# Nanobody binder against an Asp23/Gls24 family envelope stress response protein (Intrasporangiaceae)

The site on this target poses a mixed chemical problem. Much of it is helical and greasy, with tryptophan, valine and leucine side chains exposed, but arginine, glutamine and aspartate sit among them. A binder has to cover the nonpolar surface while giving the charged and polar groups suitable partners. The binder is a nanobody (VHH), which meets the target mainly through its three CDR loops. All structures and binding effects described here were computed; nothing was measured in the laboratory.

Residues are numbered sequentially along each chain, not by an antibody scheme.

Target sequence: MFPSAGSDSADTLVVREWVLVGQLREVVVGIAGVTPTQIVVGLDANQCVSARVHITATYGAVLADAAGTVRDAVGATLVDLLGSDALPEDGVPVDVVIDDITP

Starting binder sequence: EVQLQESGGGLVQAGGSLRLSCAASGSTFSKYLAGWYRQAPGKQREVVAVITSRGRAIYVDSVKGRFTISRDNAKNTVYLQMNSLKPEDTAVYYCNVEDLHLGRPGEWGKGTLVTVSS

The two are predicted to dock like this:
Amino acid sequence: MFPSAGSDSADTLVVREWVLVGQLREVVVGIAGVTPTQIVVGLDANQCVSARVHITATYGAVLADAAGTVRDAVGATLVDLLGSDALPEDGVPVDVVIDDITP
Amino acid sequence: EVQLQESGGGLVQAGGSLRLSCAASGSTFSKYLAGWYRQAPGKQREVVAVITSRGRAIYVDSVKGRFTISRDNAKNTVYLQMNSLKPEDTAVYYCNVEDLHLGRPGEWGKGTLVTVSS
């Protein structure tokens, strides 16, 4: 099945985003010291999956540890959702962006 | 290519239960994300539940604890067990499949009407 002009592909794309982004947001919300502000999942024509996760971190948190914790959790969740059989061993690319630090 | 046929809809009183079935034909069902959607009169189609190729079920908040999605890959079938039905659940229910890894849209089924009377 392929996207075409005028199809219901927009509804289907929203469902894929809902599955991926929704699960990633739940995981990130569960990490102490961070708040997700934006999560973007890329699904490109070369069938590569990637994620960019924007967070706000609490002042006093070790920023490298917070970003690393988020990246690892998001990557593990994507492997779980997509199936380890279907993904390269080196995992899905995940970028973490710290947009702000709050008290 | 996958063709879909929903069944199991009907009229039921609030608090009752129904089980919807979606039979898929044509291709390998087991690799697809499968989902149930609904469209109430005058509203846009909305997702209800999805189940990944590996069996992970995900629900919208309004149906959590009441609906259960499941799949039988040997029969190319996805199910929606609907318990504790409410009048707000009245809609035409559709199933769909898609390839989560490739981002390709699935094709819609024809739908099955569920009417929940108060």

The starting design had no reliably predicted pose, so its contacts were unknown. Each mutant below was built on the best design so far and compared with it.

## CDR3 tip and the CDR2 strand

The first mutant was G103P/E107I, two mutations in the binder's CDR3. With no dependable model of the start, what G103 and E107 touched could not be said. In our computational screen, G103P/E107I was predicted to leave binding about unchanged, and the starting design was kept. The mutant had no trustworthy pose either, so the contacts offer no explanation.

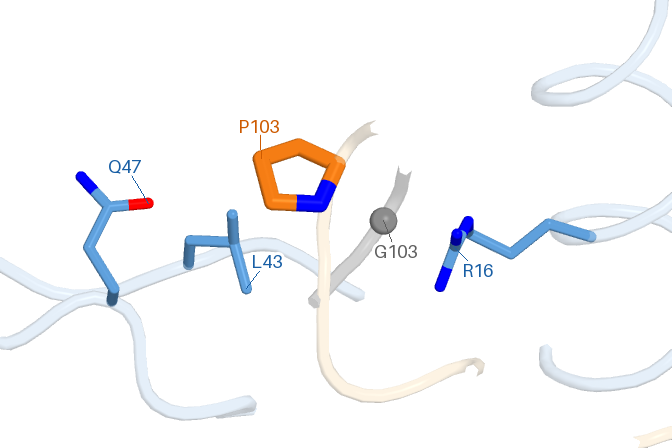
Close-up of G103P near target residues R16, L43 and Q47, with the old side chain in gray, the new one in orange and the target's residues in blue. Throughout, dashed lines are the polar contacts of just the one model drawn; the text goes by what most predictions agree on, which may be fewer bonds.

I58M/P105S changed one residue in CDR2 and one in CDR3, again from a design without a usable pose. With I58M/P105S in place, the binder appears to outbind the running best by a large margin in the predictions, and it became the best design so far. A confident pose now emerged. M58 lay against the target's W18, V19 and Q23, while S105 made no lasting contact. The long, nonpolar methionine probably suits this mostly greasy patch, though the two mutations were not separated here.

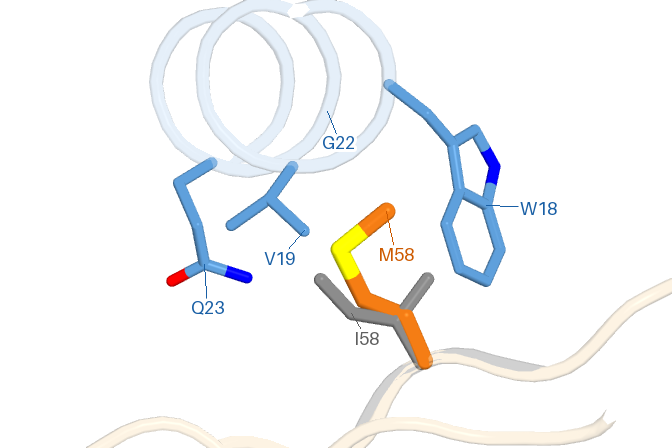
Close-up of I58M with target residues W18, V19, G22 and Q23, the old binder laid onto the new pose.

## CDR3 centre, CDR1 and the R16 surface

H101N/G103Y altered the middle of CDR3. H101 had made a backbone hydrogen bond to the target's R16, a side-chain hydrogen bond to the backbone of Q47, and packing contacts with Q47 and A86. G103 only grazed T12 and R16. In terms of predicted binding, H101N/G103Y presumably makes the binder inferior to the running best, so it was not carried forward. Y103 gained packing against L13, R16 and L43, but the pose moved. N101 now bonded to the backbone of L82, and its links to R16 and Q47 were gone. The new aromatic contacts apparently did not make up for those losses.

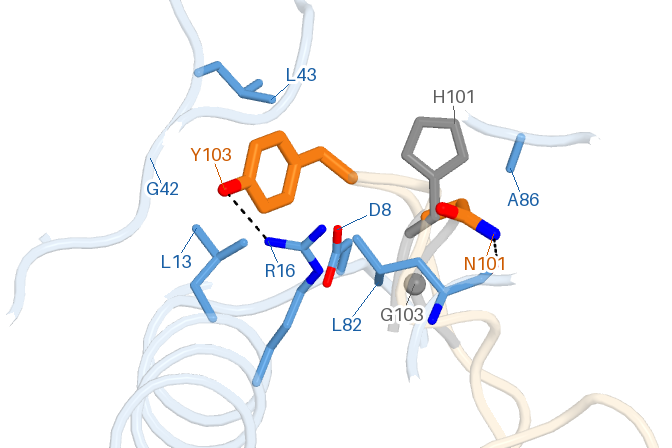
Close-up of H101N and G103Y with target residues D8, L13, R16, G42, L43, L82 and A86.

L33P was a single mutation in CDR1, where L33 rested against the target's V19. When L33P is introduced into the running best, predicted binding to the target is greatly weakened; the best design so far stayed as it was. The model no longer gave a dependable pose. Proline removes the leucine side chain and also restricts the backbone, and either could be responsible.

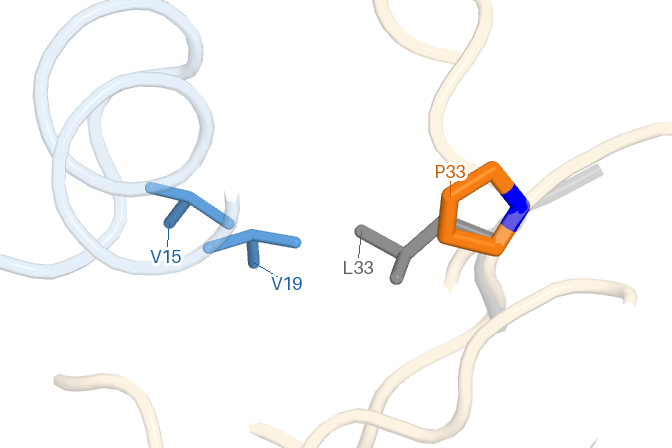
Close-up of L33P with target residues V15 and V19, the variant laid onto the earlier design's pose.

T52M/L100Y paired a CDR2 mutation with one in CDR3. T52 lightly touched V19 and L81. L100 packed against R16, V19 and L81, and its backbone hydrogen-bonded to R16. Computed T52M/L100Y vs. the running best; predicted outcome strongly negative for binding, and the mutant was dropped. M52 did pack on V19 and L81, but Y100 contacted only R16 and L82, without the backbone bond. Tyrosine is bulkier and more polar than leucine, which may explain its poor fit, although T52M could have contributed.

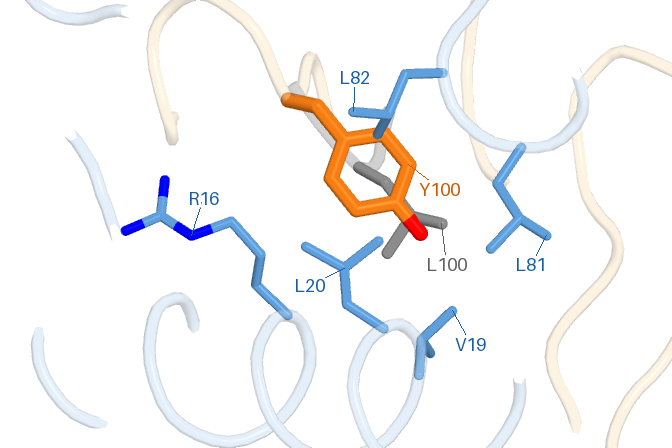
Close-up of L100Y with target residues R16, V19, L20, L81 and L82.

R56L/G103N changed CDR2 and CDR3 together. R56 brushed against Q23 and E26, and G103 against T12 and R16. In our computational screen, R56L/G103N was predicted to leave binding about unchanged, so the best design so far was retained. L56 packed on Q23, and the N103 side chain hydrogen-bonded to the backbone of A45 while packing on A45 and N46. As the pose shifted, framework residues Y37 and R45 lost their contacts with the target's A10. Gains and losses may simply have offset one another.

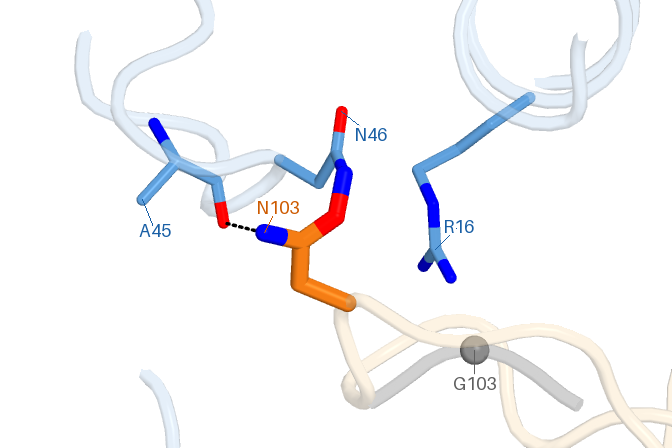
Close-up of G103N with target residues R16, A45 and N46, the old binder laid onto the new pose.

## CDR2 and the D80/Q23 edge

R54S/A57T made two changes in CDR2. R54 packed against the target's D80 and formed a salt bridge with it; A57 had no lasting contact. With R54S/A57T in place, the binder appears to outbind the running best in the predictions, and both mutations were carried forward. S54 now hydrogen-bonded to D80, and the neighbouring R56 took over the salt bridge. D80 therefore kept a positive partner and gained a small polar one, a plausible reason for the improvement. T57 only grazed Q23, and its share in the result is unresolved.

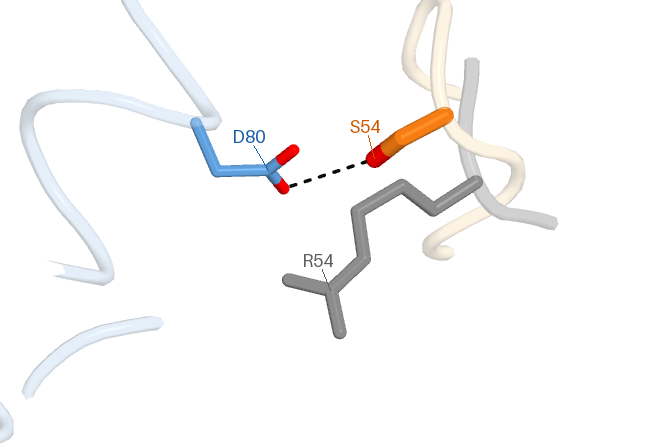
Close-up of R54S with target residue D80.

R56L/L100E was tested next. R56 now hydrogen-bonded to and packed on Q23 and held the salt bridge with D80. L100 packed against R16, V19 and L81, with its backbone bonded to R16. In terms of predicted binding, R56L/L100E presumably makes the binder far inferior to the running best, and it was discarded. L56 kept contact with Q23 and reached E26 but lost the charge pairing. E100 had no steady target contact at all. A charged glutamate is a poor match for the nonpolar V19 and L81, but the damage cannot be divided between the two mutations.

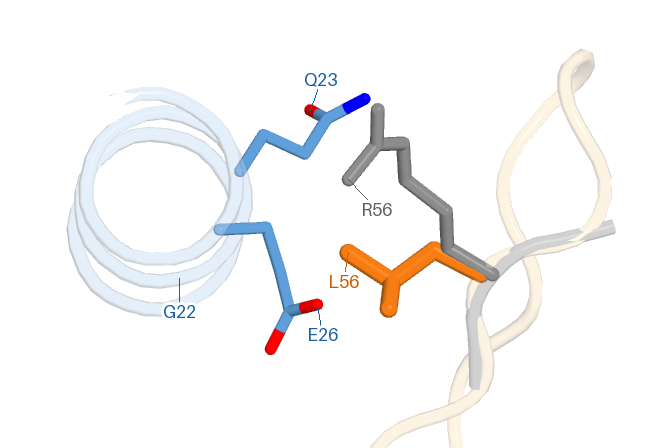
Close-up of R56L with target residues G22, Q23 and E26, the old binder laid onto the new pose.

## CDR3 base and the target's N-terminal segment

E98L was a single mutation near the start of CDR3, where E98 hydrogen-bonded to the target's T12. When E98L is introduced into the running best, predicted binding to the target is improved, and the mutant became the best design so far. L98 packed on T12, V15 and R16. Elsewhere, the H101 side chain gained a bond to the backbone of A86 and L102 packed on Q47, while framework contacts with S9 and A10 were lost. Exchanging a charged side chain for a nonpolar one probably suits V15 better.

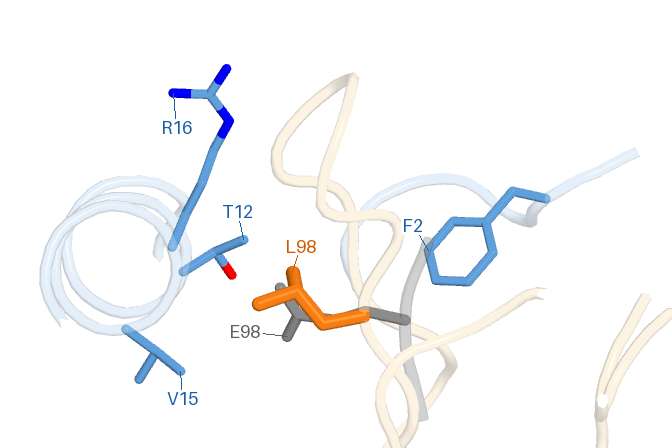
Close-up of E98L with target residues F2, T12, V15 and R16.

D99A/G103V followed, both in CDR3. D99 packed on the target's F2, and G103 lightly touched T12, L13 and R16. Computed D99A/G103V vs. the running best; predicted outcome strongly negative for binding, with no change to the best design so far. A99 gained a backbone hydrogen bond to R16, but V103 only grazed that residue. L98 lost its packing on R16, and H101 lost its bonds to R16 and A86. The shifted loop seems to have given up more than it gained, with neither mutation singled out as the cause.

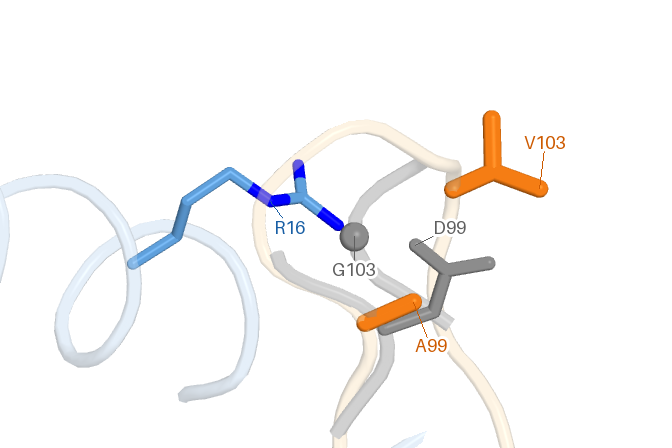
Close-up of G103V and D99A with target residue R16, the old binder laid onto the new pose.

Y32F/S105D combined CDR1 and CDR3 mutations. Y32 packed on F2, while S105 lightly touched F2, P3, S4, S7 and T12. In our computational screen, Y32F/S105D was predicted to leave binding about unchanged, so neither mutation was adopted. F32 lost steady contact with the target, whereas D105 formed a hydrogen bond to T12. That new polar contact may have compensated for the lost aromatic one.

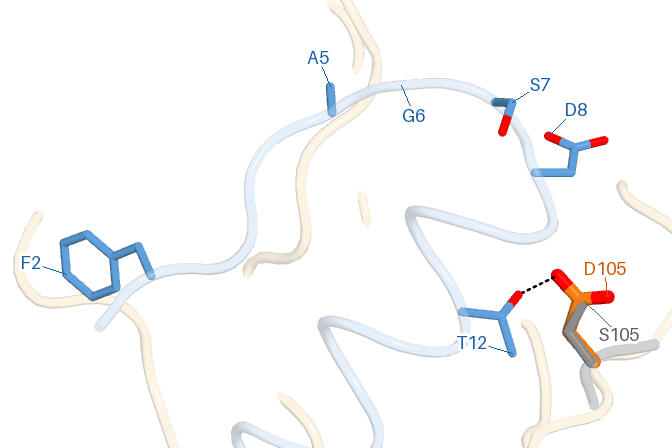
Close-up of S105D with target residues F2, A5, G6, S7, D8 and T12.

Y59H/E107Y touched the interface only lightly: Y59 grazed W18, and E107 had no steady target contact. With Y59H/E107Y in place, the binder appears to underperform the running best in the predictions, and it was not kept. H59 still grazed W18 and Y107 still had no lasting partner. L98 lost its packing on V15, but R45 gained a salt bridge with D11, and Y37 and S105 gained packing contacts. These contacts do not clearly account for the result.

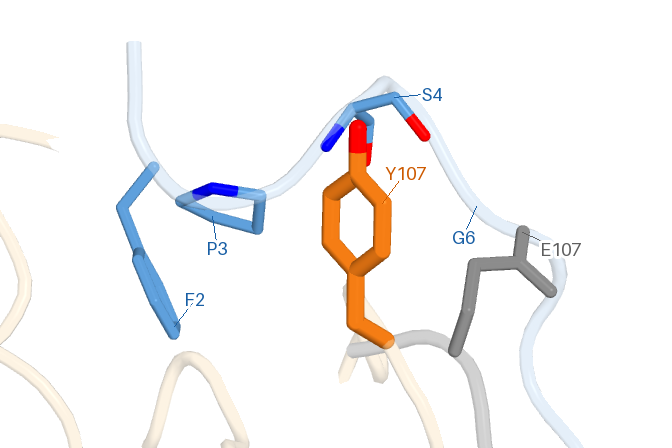
Close-up of E107Y with target residues F2, P3, S4 and G6.

## CDR1 and CDR2 across the W18–D80 surface

Y32L/R56L replaced two side chains with leucine. Y32 packed on F2; R56 hydrogen-bonded to and packed on Q23, and formed a salt bridge with D80. In terms of predicted binding, Y32L/R56L presumably makes the binder inferior to the running best, which therefore stood. L32 had no steady contact, L56 only grazed Q23 and L81, and S54 lost its hydrogen bond to D80. Leucine cannot replace arginine's charge beside D80, a likely part of the loss, but Y32L may also have mattered.

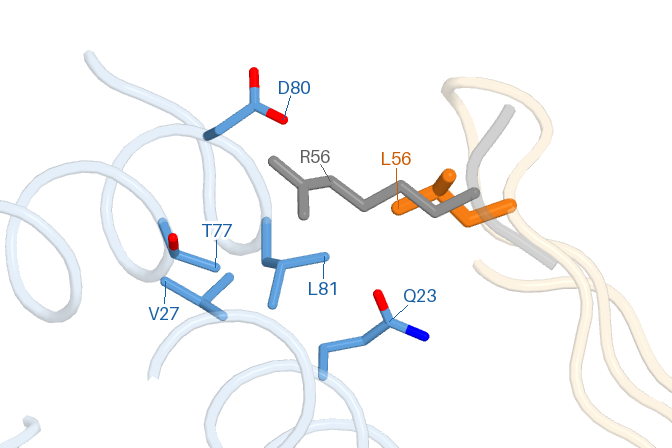
Close-up of R56L with target residues Q23, V27, T77, D80 and L81.

M58I was tested alone. M58 packed on W18, V19 and Q23. When M58I is introduced into the running best, predicted binding to the target is weakened, and methionine was retained. I58 touched the same three residues, while the H101 side chain lost its bond to the backbone of A86. Isoleucine is shorter and branched, so it may fill the patch less well, but the listed contacts only partly explain the difference.

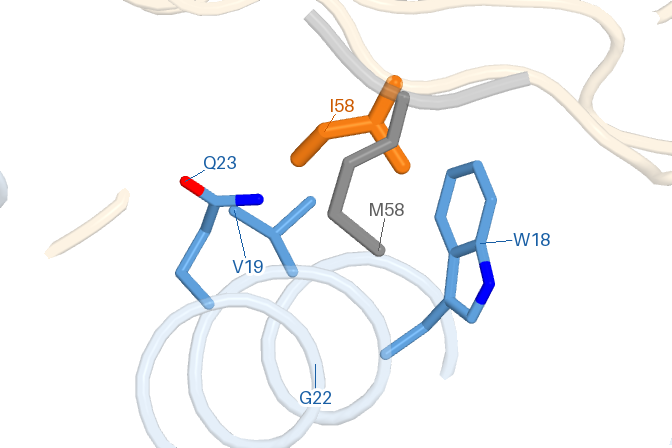
Close-up of M58I with target residues W18, V19, G22 and Q23.

S54T/L100P came next. S54 hydrogen-bonded to D80; L100 packed on R16, V19, L20 and L81 and made its backbone bond to R16. Computed S54T/L100P vs. the running best; predicted outcome strongly negative for binding, and the mutant was rejected. T54 kept the hydrogen bond and also packed on D80. P100 kept the backbone bond but lost the packing. Loss of leucine's nonpolar contacts is the likelier cause, though S54T was not tested separately.

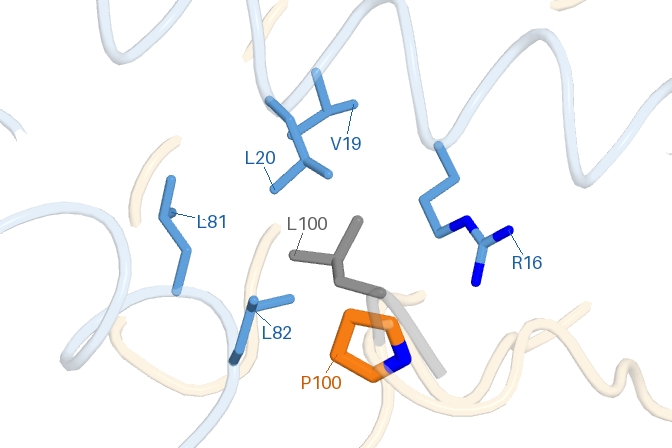
Close-up of L100P with target residues R16, V19, L20, L81 and L82.

M58N/E107Y again involved M58, with its contacts to W18, V19 and Q23, and E107, which had none that lasted. In our computational screen, M58N/E107Y was predicted to weaken binding severely, so the best design so far remained in place. N58 packed on W18 and hydrogen-bonded to Q23 but no longer packed on V19. L98 also lost its contacts with V15 and R16. A polar asparagine probably suits the W18/V19 patch less well than methionine, with E107Y a possible contributor.

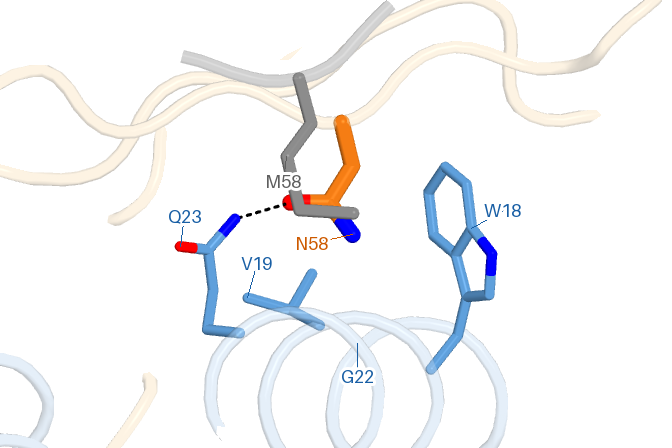
Close-up of M58N with target residues W18, V19, G22 and Q23.

## Outer contacts of CDR2 and CDR3

S54Y/S105E enlarged two serines. S54 hydrogen-bonded to D80, and S105 grazed F2, P3, S4, S7 and T12. With S54Y/S105E in place, the binder appears to underperform the running best in the predictions, and both serines stayed. E105 hydrogen-bonded to T12, but Y54 merely packed on D80, and R56 lost its salt bridge there. The bulk of tyrosine may have disturbed this polar cluster, although S105E cannot be excluded.

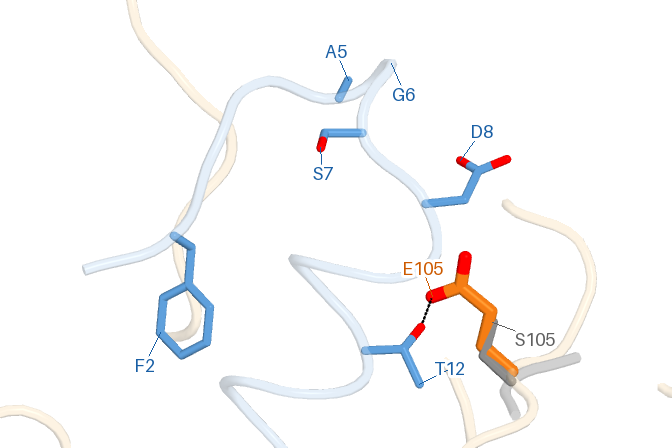
Close-up of S105E with target residues F2, A5, G6, S7, D8 and T12.

Y59G/V97S removed side-chain bulk at two positions: Y59 grazed W18, and V97 packed on F2. In terms of predicted binding, Y59G/V97S presumably makes the binder far inferior to the running best, and it was not carried forward. No reliable pose remained for comparison. Losing nonpolar surface at both positions may have contributed, but the effects were not separated.

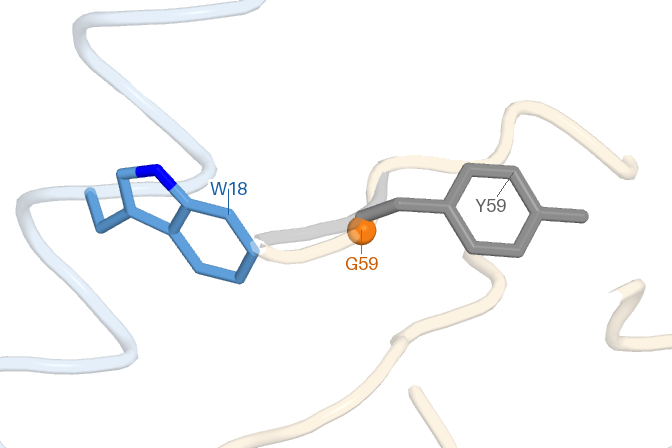
Close-up of Y59G with target residue W18, the variant laid onto the earlier design's pose.

## The assembled interface

The overall best design was the E98L mutant, which carries I58M, P105S, R54S, A57T and E98L relative to the start. It was predicted to bind far better than the starting design and had a confident modelled interface.

Final binder sequence: EVQLQESGGGLVQAGGSLRLSCAASGSTFSKYLAGWYRQAPGKQREVVAVITSSGRTMYVDSVKGRFTISRDNAKNTVYLQMNSLKPEDTAVYYCNVLDLHLGRSGEWGKGTLVTVSS

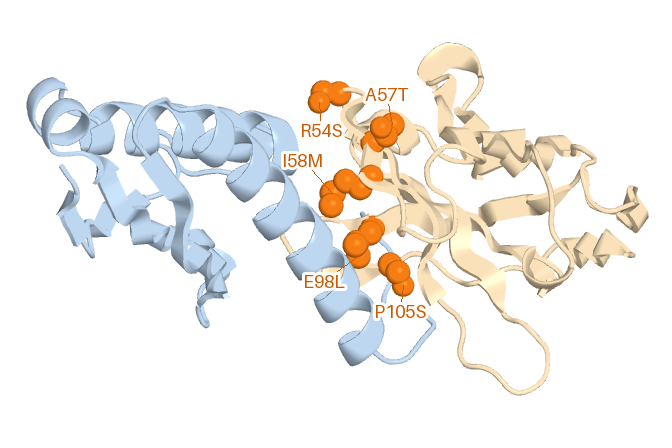
The whole final complex, with the target in pale blue, the binder in pale orange, and the side chains that differ from the start shown as orange spheres.

## What this target wants from a binder

The predictions favor a nonpolar core with charge placed at its edge. Position 58 faces the target's W18, V19 and Q23 and favors methionine: isoleucine alone was predicted to be worse, and asparagine fared badly alongside E107Y. Position 100 favors leucine against R16, V19, L20 and L81. Tyrosine, glutamate and proline all came with large predicted losses, though always beside another mutation. L33, next to V19, should not become proline. At position 98, leucine was favored over glutamate, beside T12, V15 and R16.

The polar edge calls for different chemistry. R56 can pair with D80 and hydrogen-bond to Q23, while a small S54 adds a hydrogen bond to D80. Replacing R56 with leucine looks risky once those contacts exist, but it was never tested alone. Around F2, the model uses Y32, V97, D99 and R104; changes at the first three gave mixed results and always came in pairs. H101 links to R16, Q47 and A86, and is best left alone until tested singly.

The main things to avoid are charge or proline at position 100, proline at 33, and bulk at 54 that might disturb the D80 cluster. Positions 103 and 107 offer no clear rule, because their mutations were never isolated and E107 made no steady contact.